# Fitting a minibinder to a DUF5675 domain

The starting design was a 65-residue minibinder that laid two helices against the strands and loops of its target, a DUF5675 domain-containing protein from Gammaproteobacteria.

Target sequence: MKQEPFLKLITKNIPSVGTFGELFVGGFKQAVSVEREWQDNEKNISCVPAGRYKLIPHYSEKFGHVYALDNEALGVTPFGPSQRTLIYIHSANFPHELQGCIAFGETYHPFEWGVSDSKLATNKIYDLIKEQNIDEIEIIRY

Starting binder: MTKEEKRELYRAMYEEIKEIAEEDGVEFPPFPGPNDKSLEEFEREARRALIQFLDYFSKKHRRLR

This is the structural model for those sequences.
Amino acid sequence: MKQEPFLKLITKNIPSVGTFGELFVGGFKQAVSVEREWQDNEKNISCVPAGRYKLIPHYSEKFGHVYALDNEALGVTPFGPSQRTLIYIHSANFPHELQGCIAFGETYHPFEWGVSDSKLATNKIYDLIKEQNIDEIEIIRY
Amino acid sequence: MTKEEKRELYRAMYEEIKEIAEEDGVEFPPFPGPNDKSLEEFEREARRALIQFLDYFSKKHRRLR
């Protein structure tokens, strides 16, 4: 019997603004998050559907070492064919910097809709994923 | 988006958050009225309301693990 830690991301979509959330491992908050708003899983403009995704290590020339989300049943795979491809966890502070990917931050941004210190926070989460052999993220959308 | 449209956006967001919280049995504090506040102040309060919502629902999900 295997029980592995996983990322749990609890979010709220704000129409016309973005999707914001809080990330947990083992019941402990690790980060806040930002994504695009929900727009019917439309490529390049929407966040991805709620559900459980495998985290696939991936190298991106643009972002370096990242993790891609994989759930074929939800139409999200690293390389396709599927509705969504190349959906990563990578650093960004604001929804408009994302094309459906997920970014983490240390805190919510104090002055705008977004997060702060995303590079620091996202790199900590990469380390956590590796150190604890985490291979899954569960995304809950309110 | 005009200032009036943004105020309505934030009002609608608050009403949605309040409805979700109340369905879960949580009384959500009243959203401050828009009357004398600048759009910047109103937006800041909308962001605070979202943070309070997420803090509550994240704690709920921690207990349910």
């Amino acid at each position: 019997m295997k029980q592995e830690p996983f990322l749990k991301l609890i979010t709220k979509n704000i129409p016309s603004v973005g999707t914001f959330g809080e990330l947990f491992v083992g019941g402990f908050k690790q980060a806040v998050s930002v994504e695009r708003e929900w727009q019917d899983n439309e490529k390049n403009i929407s966040c991805v559907p709620a559900g459980r995704y495998k985290l696939i290590p991936h190298y991106s020339e643009k972002f370096g070492h990242v993790y891609a989300l994989d759930n074929e049943a939800l139409g999200v795979t690293p390389f396709g064919p599927s509705q969504r491809t190349l959906i990563y966890i990578h650093s960004a502070n604001f929804p408009h910097e994302l094309q459906g990917c997920i970014a983490f931050g240390e805190t919510y941004h104090p002055f705008e809709w977004g997060v702060s210190d995303s590079k620091l926070a996202t790199n900590k989460i990469y380390d956590l994923i590796k150190e604890q052999n985490i291979d899954e993220i569960e995304i809950i959308r309110y | 988006m005009t200032k009036e449209e943004k105020r309505e956006l934030y009002r609608a967001m608050y009403e949605e958050i309040k409805e979700i919280a109340e369905e879960d049995g949580v009384e959500f504090p009243p959203f401050p009225g828009p009357n004398d506040k600048s759009l910047e102040e109103f937006e800041r309060e909308a962001r605070r309301a979202l943070i309070q919502f997420l803090d509550y629902f994240s704690k709920k999900h921690r207990r349910l693990r």

The binder's second helix made most of the contacts. Its Leu50, Phe53 and Leu54 rested on the target's strands, while its Glu43, Ala46 and Arg47 gathered around Trp113 in a target loop. From the first helix, Tyr10 reached that same tryptophan, and Glu16 and Ile17 met the target's Lys12.

Every structure and outcome here comes from computer prediction, with nothing measured in a lab. Each candidate was made from the best design so far, called the parent sequence.

## 1. Positions 46 and 47

The first candidate changed alanine 46 to tyrosine and arginine 47 to methionine. Versus the parent sequence, it was predicted to be a far weaker binder.

Both original residues had touched the target's Trp113, and Arg47 had hydrogen-bonded to the target backbone at Pro110. No reliable pose emerged. Tyrosine may have crowded the loop, and methionine could not donate arginine's hydrogen bond.

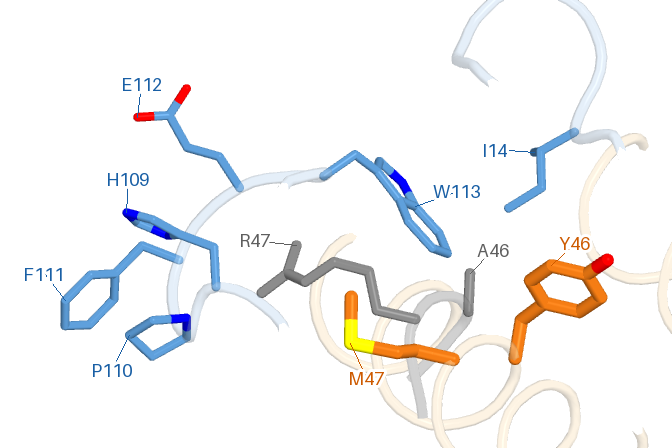
Arginine 47 to methionine and alanine 46 to tyrosine, with old side chains gray, new ones orange and target residues, including Pro110 and Trp113, blue. Dashes in these pictures mark polar contacts in a single prediction; some don't hold up in repeat predictions, and the text doesn't count them.

## 2. Positions 16 and 50

Changing glutamate 16 to aspartate and leucine 50 to isoleucine gave a candidate expected to associate much less readily.

Glu16 had formed a salt bridge with the target's Lys12, while Leu50 had nestled among target residues Lys12, Ile14, Phe20 and Trp113. The candidate could not be placed confidently. Although both swaps were conservative, aspartate has less reach and isoleucine branches closer to the backbone, so either could have spoiled the fit.

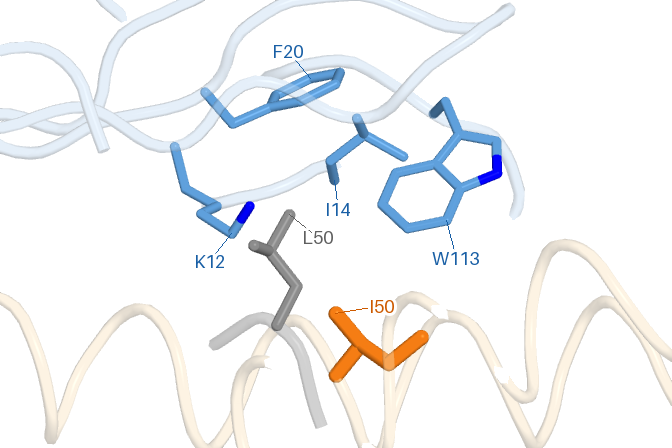
Leucine 50 to isoleucine, among the target's Lys12, Ile14, Phe20 and Trp113.

## 3. Positions 57 and 65

With phenylalanine 57 changed to methionine and arginine 65 to glutamine, the binder was predicted to hold the target more tightly. This became the parent sequence.

Met57 kept phenylalanine's contact with the target's Tyr142, perhaps settling against the ring more flexibly. Gln65 grazed the target's Lys8, where arginine had made no lasting contact, so removing a positive charge may have eased repulsion. Elsewhere, binder Leu9 eased off target Ser16. Neither swap was tested alone.

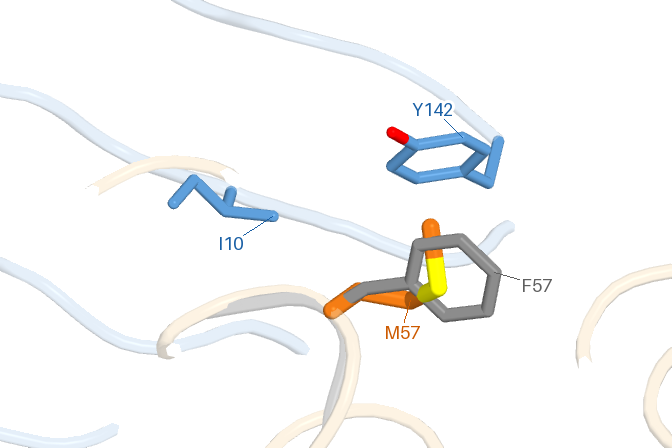
Phenylalanine 57 to methionine, beside the target's Ile10 and Tyr142.

## 4. Positions 43 and 53

Introduced together, glutamate 43 to phenylalanine and phenylalanine 53 to leucine severely compromised the predicted affinity.

Glu43 had hydrogen-bonded to the target's Trp113, and Phe53 had lain against the target's Lys12 and Tyr142. The new pose was uncertain, but the swaps removed both a hydrogen-bond acceptor and a broad ring suited to covering those two side chains.

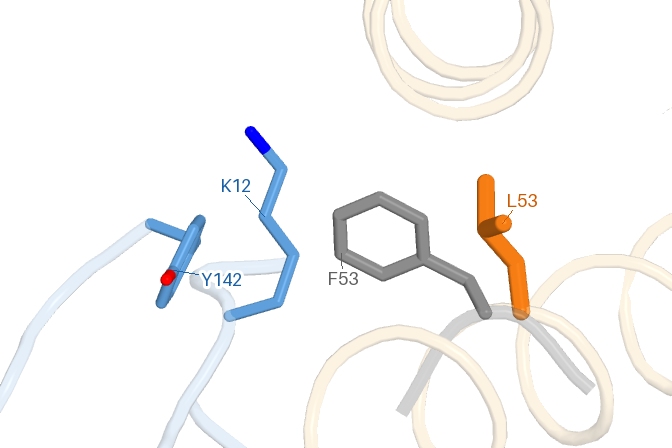
Phenylalanine 53 to leucine, beside the target's Lys12 and Tyr142.

## 5. Positions 43 and 51

This candidate changed glutamate 43 to alanine and isoleucine 51 to valine. It was modelled as a weaker binder than the parent sequence.

Ala43 lost the hydrogen bond to the target's Trp113 and only brushed its ring, while Val51 still met the target's Tyr108. That suggests position 43 as the cause, without isolating it.

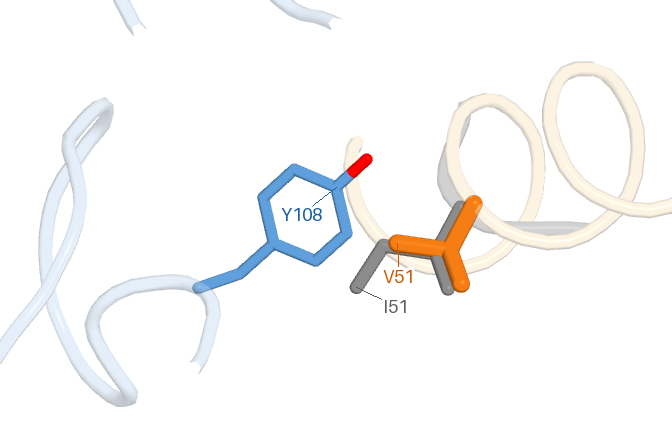
Isoleucine 51 to valine, next to the target's Tyr108.

## 6. Positions 47 and 55

Swapping arginine 47 to threonine and aspartate 55 to asparagine produced a candidate predicted to associate less readily.

The binder took a different pose. Thr47 hydrogen-bonded to the target's Trp113 but lacked arginine's bonds to the target backbone at Pro110 and Phe111. Asn55 removed a like charge near the target's Glu22 and bonded to the backbone of target Tyr108. Those apparent gains may not have repaid the lost hold on the loop.

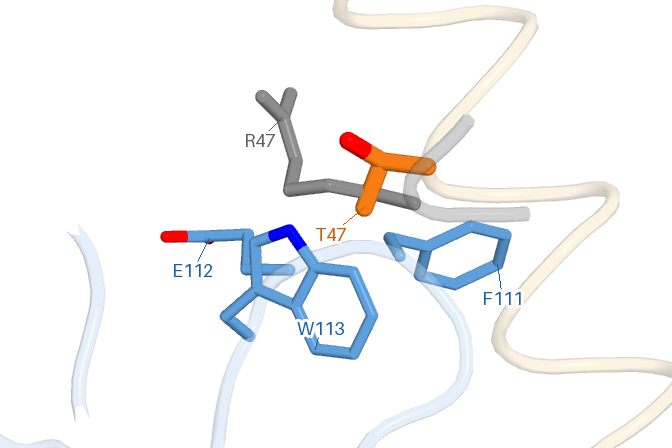
Arginine 47 to threonine near the target's Phe111, Glu112 and Trp113, with the old binder laid onto the new pose.

## 7. Positions 53 and 61

After swaps of phenylalanine 53 to arginine and histidine 61 to glutamine, binding was expected to be far looser.

His61 had touched the target's Ile10, Ile140 and Tyr142, hydrogen-bonding to the last. With no dependable pose, the cause is open: two rings were gone, and Arg53 put a positive charge where phenylalanine had met the target's Lys12.

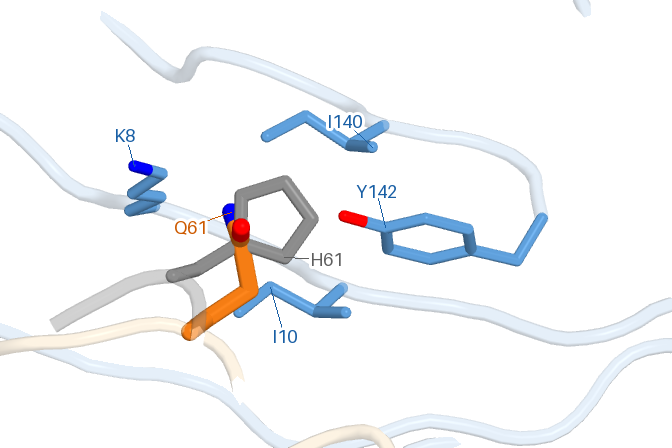
Histidine 61 to glutamine, near the target's Ile10, Ile140 and Tyr142.

## 8. Positions 17 and 51

Changing isoleucine 17 to aspartate and isoleucine 51 to threonine sharply reduced the computed affinity.

Asp17 kept isoleucine's contact with the target's Lys12 and added a salt bridge. However, Thr51 only skimmed target Tyr108, binder Glu43 left target Trp113, and binder Arg47 stopped packing against target Phe111. The new charge pair apparently could not offset the looser packing.

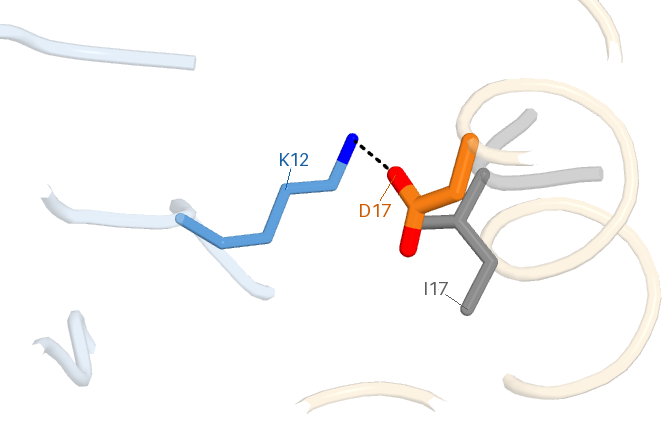
Isoleucine 17 to aspartate, beside the target's Lys12.

## 9. Positions 17 and 47

Next came isoleucine 17 to glutamine and arginine 47 to phenylalanine. Against the parent sequence, this was predicted to be much the weaker binder.

Gln17 scarcely reached the target's Lys12. Phe47 lay against the target's Tyr108 and Trp113 but could not make arginine's backbone hydrogen bonds, and binder Glu43 lost its hold on target Trp113. Aromatic packing seemed a poor replacement for those polar contacts.

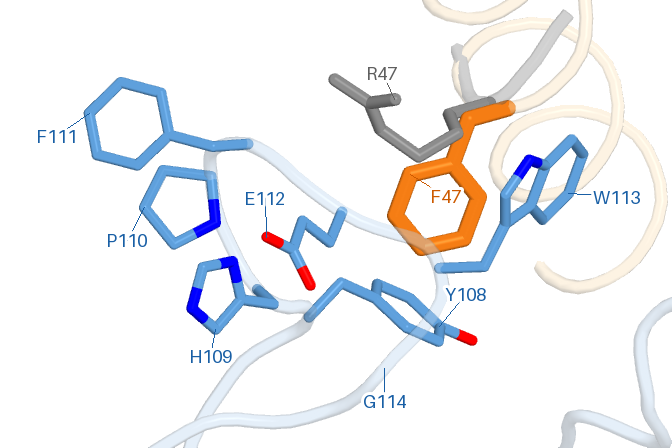
Arginine 47 to phenylalanine, along the target loop from Tyr108 to Gly114.

## 10. Positions 53 and 54

The candidate carrying phenylalanine 53 to isoleucine and leucine 54 to phenylalanine was expected to associate far less readily.

Leu54 had sat over the target's Gly21, surrounded by target Thr11, Phe20, Glu22 and Tyr108. No convincing pose was found. A rigid ring may have been too bulky there, while Ile53 may have covered the target's Lys12 and Tyr142 poorly.

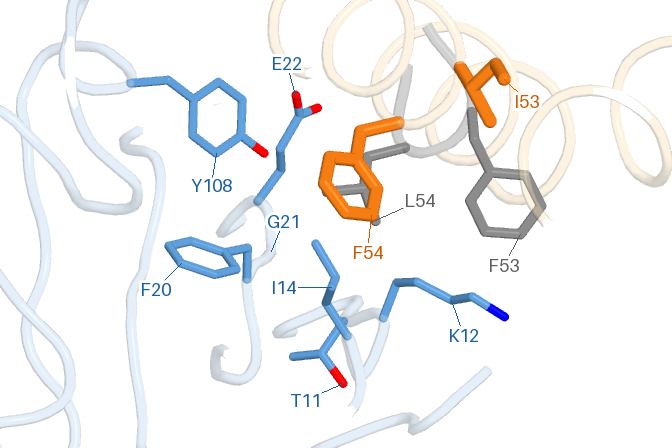
Leucine 54 to phenylalanine and phenylalanine 53 to isoleucine, near the target's Lys12, Phe20, Gly21 and Tyr108.

## 11. Positions 13 and 50

With methionine 13 changed to tyrosine and leucine 50 to glutamate, the predicted grip was much looser.

Both original side chains had touched the target's Ile14. The candidate's placement was unresolved, but burying a charge beside the target's Ile14, Phe20 and Trp113 would probably be costly. The stiffer tyrosine may also have contributed.

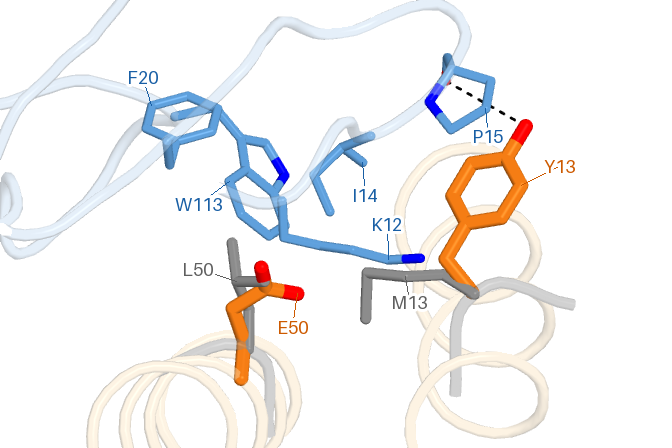
Leucine 50 to glutamate and methionine 13 to tyrosine, near the target's Ile14, Phe20 and Trp113.

## 12. Positions 9 and 47

Introducing leucine 9 to tryptophan and arginine 47 to valine badly compromised the modelled affinity.

Leu9 had only brushed the target's Pro15, Ser16 and Val17, whereas Arg47 had bonded to the target's loop backbone. Valine's side chain cannot make those bonds, though without a trustworthy pose, crowding by the new tryptophan could not be excluded.

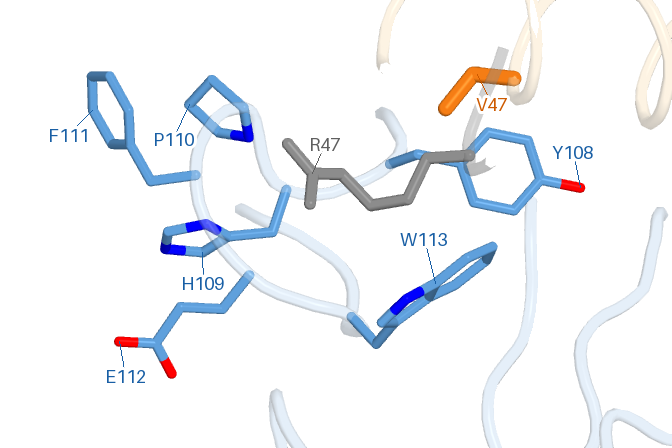
Arginine 47 to valine, along the target loop from Tyr108 to Trp113.

## 13. Positions 46 and 54

Swapping alanine 46 to tryptophan and leucine 54 to tryptophan gave a candidate predicted to associate much less readily.

Ala46 had already reached the target's Trp113 with just a methyl group, and Leu54 had lain against the target's strands. No clear pose emerged, plausibly because the large rings held the helix away.

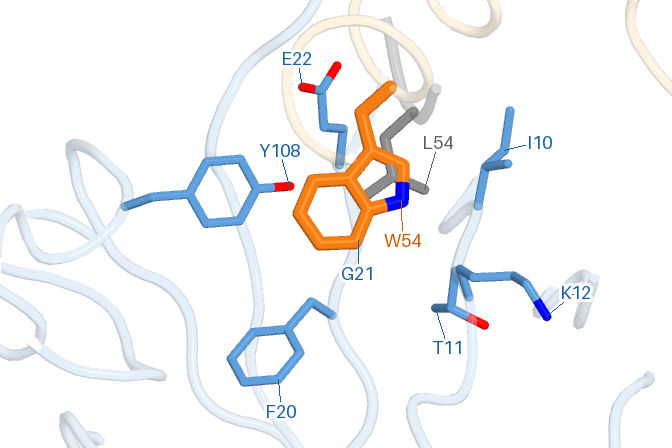
Leucine 54 to tryptophan, near the target's Phe20, Gly21, Glu22 and Tyr108.

## 14. Positions 51 and 54

With isoleucine 51 changed to alanine and leucine 54 to valine, the binder was expected to bind more tightly. This became the parent sequence.

Ala51 still touched the target's Tyr108, while Val54 narrowed its contacts to the target's Gly21 and Glu22. Binder Ser58 shifted its packing from target Phe24 to Glu22, and binder His61 picked up Phe24. Smaller side chains may have let the helix seat better, even though binder Glu43 lost its hydrogen bond to target Trp113.

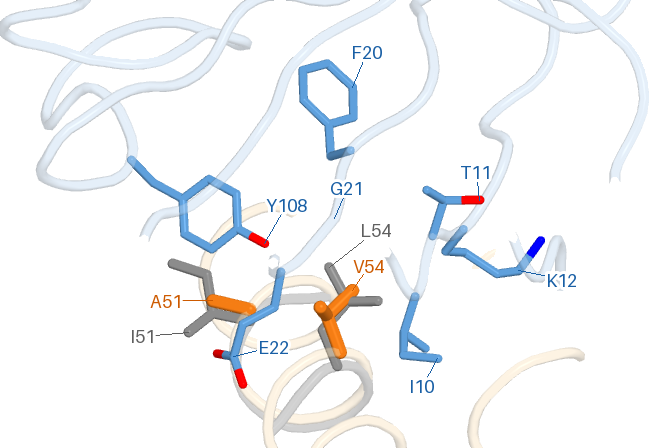
Leucine 54 to valine and isoleucine 51 to alanine, near the target's Gly21, Glu22 and Tyr108.

## 15. Positions 47 and 58

This candidate changed arginine 47 to lysine and serine 58 to proline. Versus the parent sequence, it was computed to be a far weaker binder.

Ser58 had hydrogen-bonded to the target's Glu22. Proline lacks that hydroxyl and tends to disrupt helices, while lysine keeps arginine's charge without the forked group that had engaged the target loop. Either could explain the absence of a reliable pose.

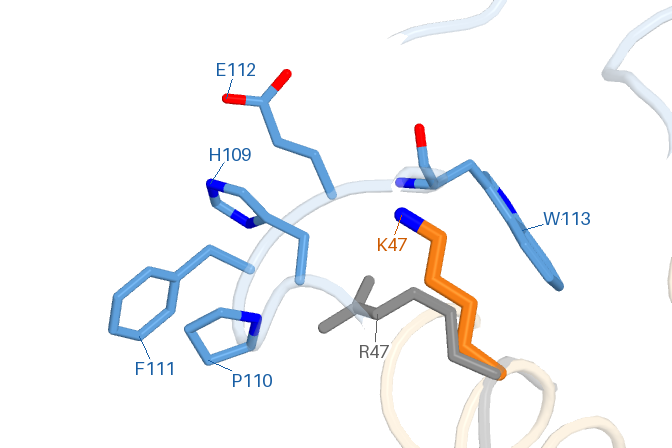
Arginine 47 to lysine near the target's Pro110, Phe111 and Trp113, with the candidate laid onto the earlier design's pose.

## 16. Positions 38 and 46

Together, serine 38 to proline and alanine 46 to leucine lowered the predicted affinity.

Position 38, in a binder loop, made no lasting target contact before or after. Leu46 still touched the target's Trp113, but binder Tyr10 lost its hydrogen bond to that residue, while binder Met13 gained contact with target Pro15. Leucine may have disturbed the fit around the tryptophan, or proline may have altered the loop.

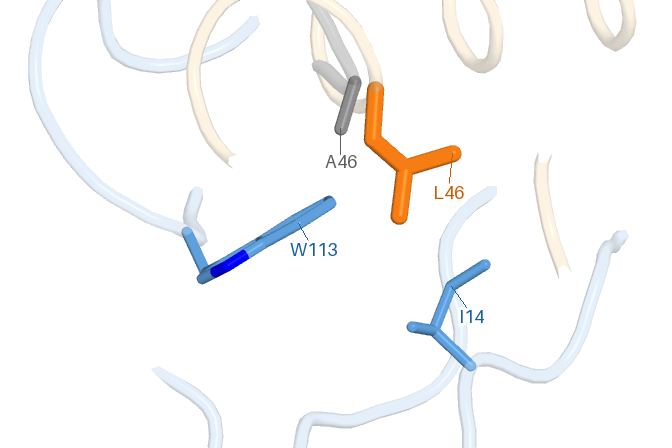
Alanine 46 to leucine, near the target's Ile14 and Trp113.

## What this target wants

The best design overall was candidate 14, carrying isoleucine 51 to alanine, leucine 54 to valine, phenylalanine 57 to methionine and arginine 65 to glutamine. Its interface was confidently modelled, and it was predicted to bind better than the starting design.

Final binder: MTKEEKRELYRAMYEEIKEIAEEDGVEFPPFPGPNDKSLEEFEREARRALAQFVDYMSKKHRRLQ

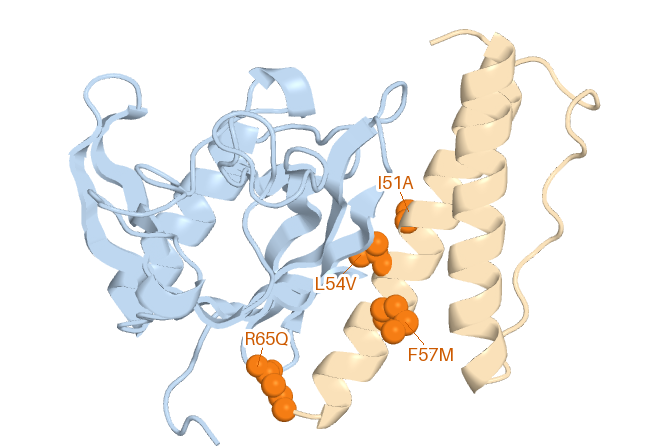
The final complex, with the target pale blue, the binder pale orange and side chains that differ from the start as orange spheres.

Because the swaps came in pairs, preferences at single positions are inferences. The predictions favor a hydrophobic center, with binder Leu50 against the target's Ile14, Phe20 and Trp113, and an aromatic Phe53 across the target's Lys12 and Tyr142. They favor arginine at 47 to hydrogen-bond to the target's loop backbone, and compact side chains nearby: alanine at 46 and 51, and valine at 54. Methionine at 57 was favored together with a neutral glutamine at 65.

Around that center, the best design had polar links from binder Tyr10, Glu16 and His61 to target Trp113, Lys12 and Tyr142, respectively, and from binder Ser58 and Arg62 to target Glu22. The predictions argue against extra bulk at 46, rings at 54, a charge at 50, proline within the second helix, and trading away packing for a new polar contact.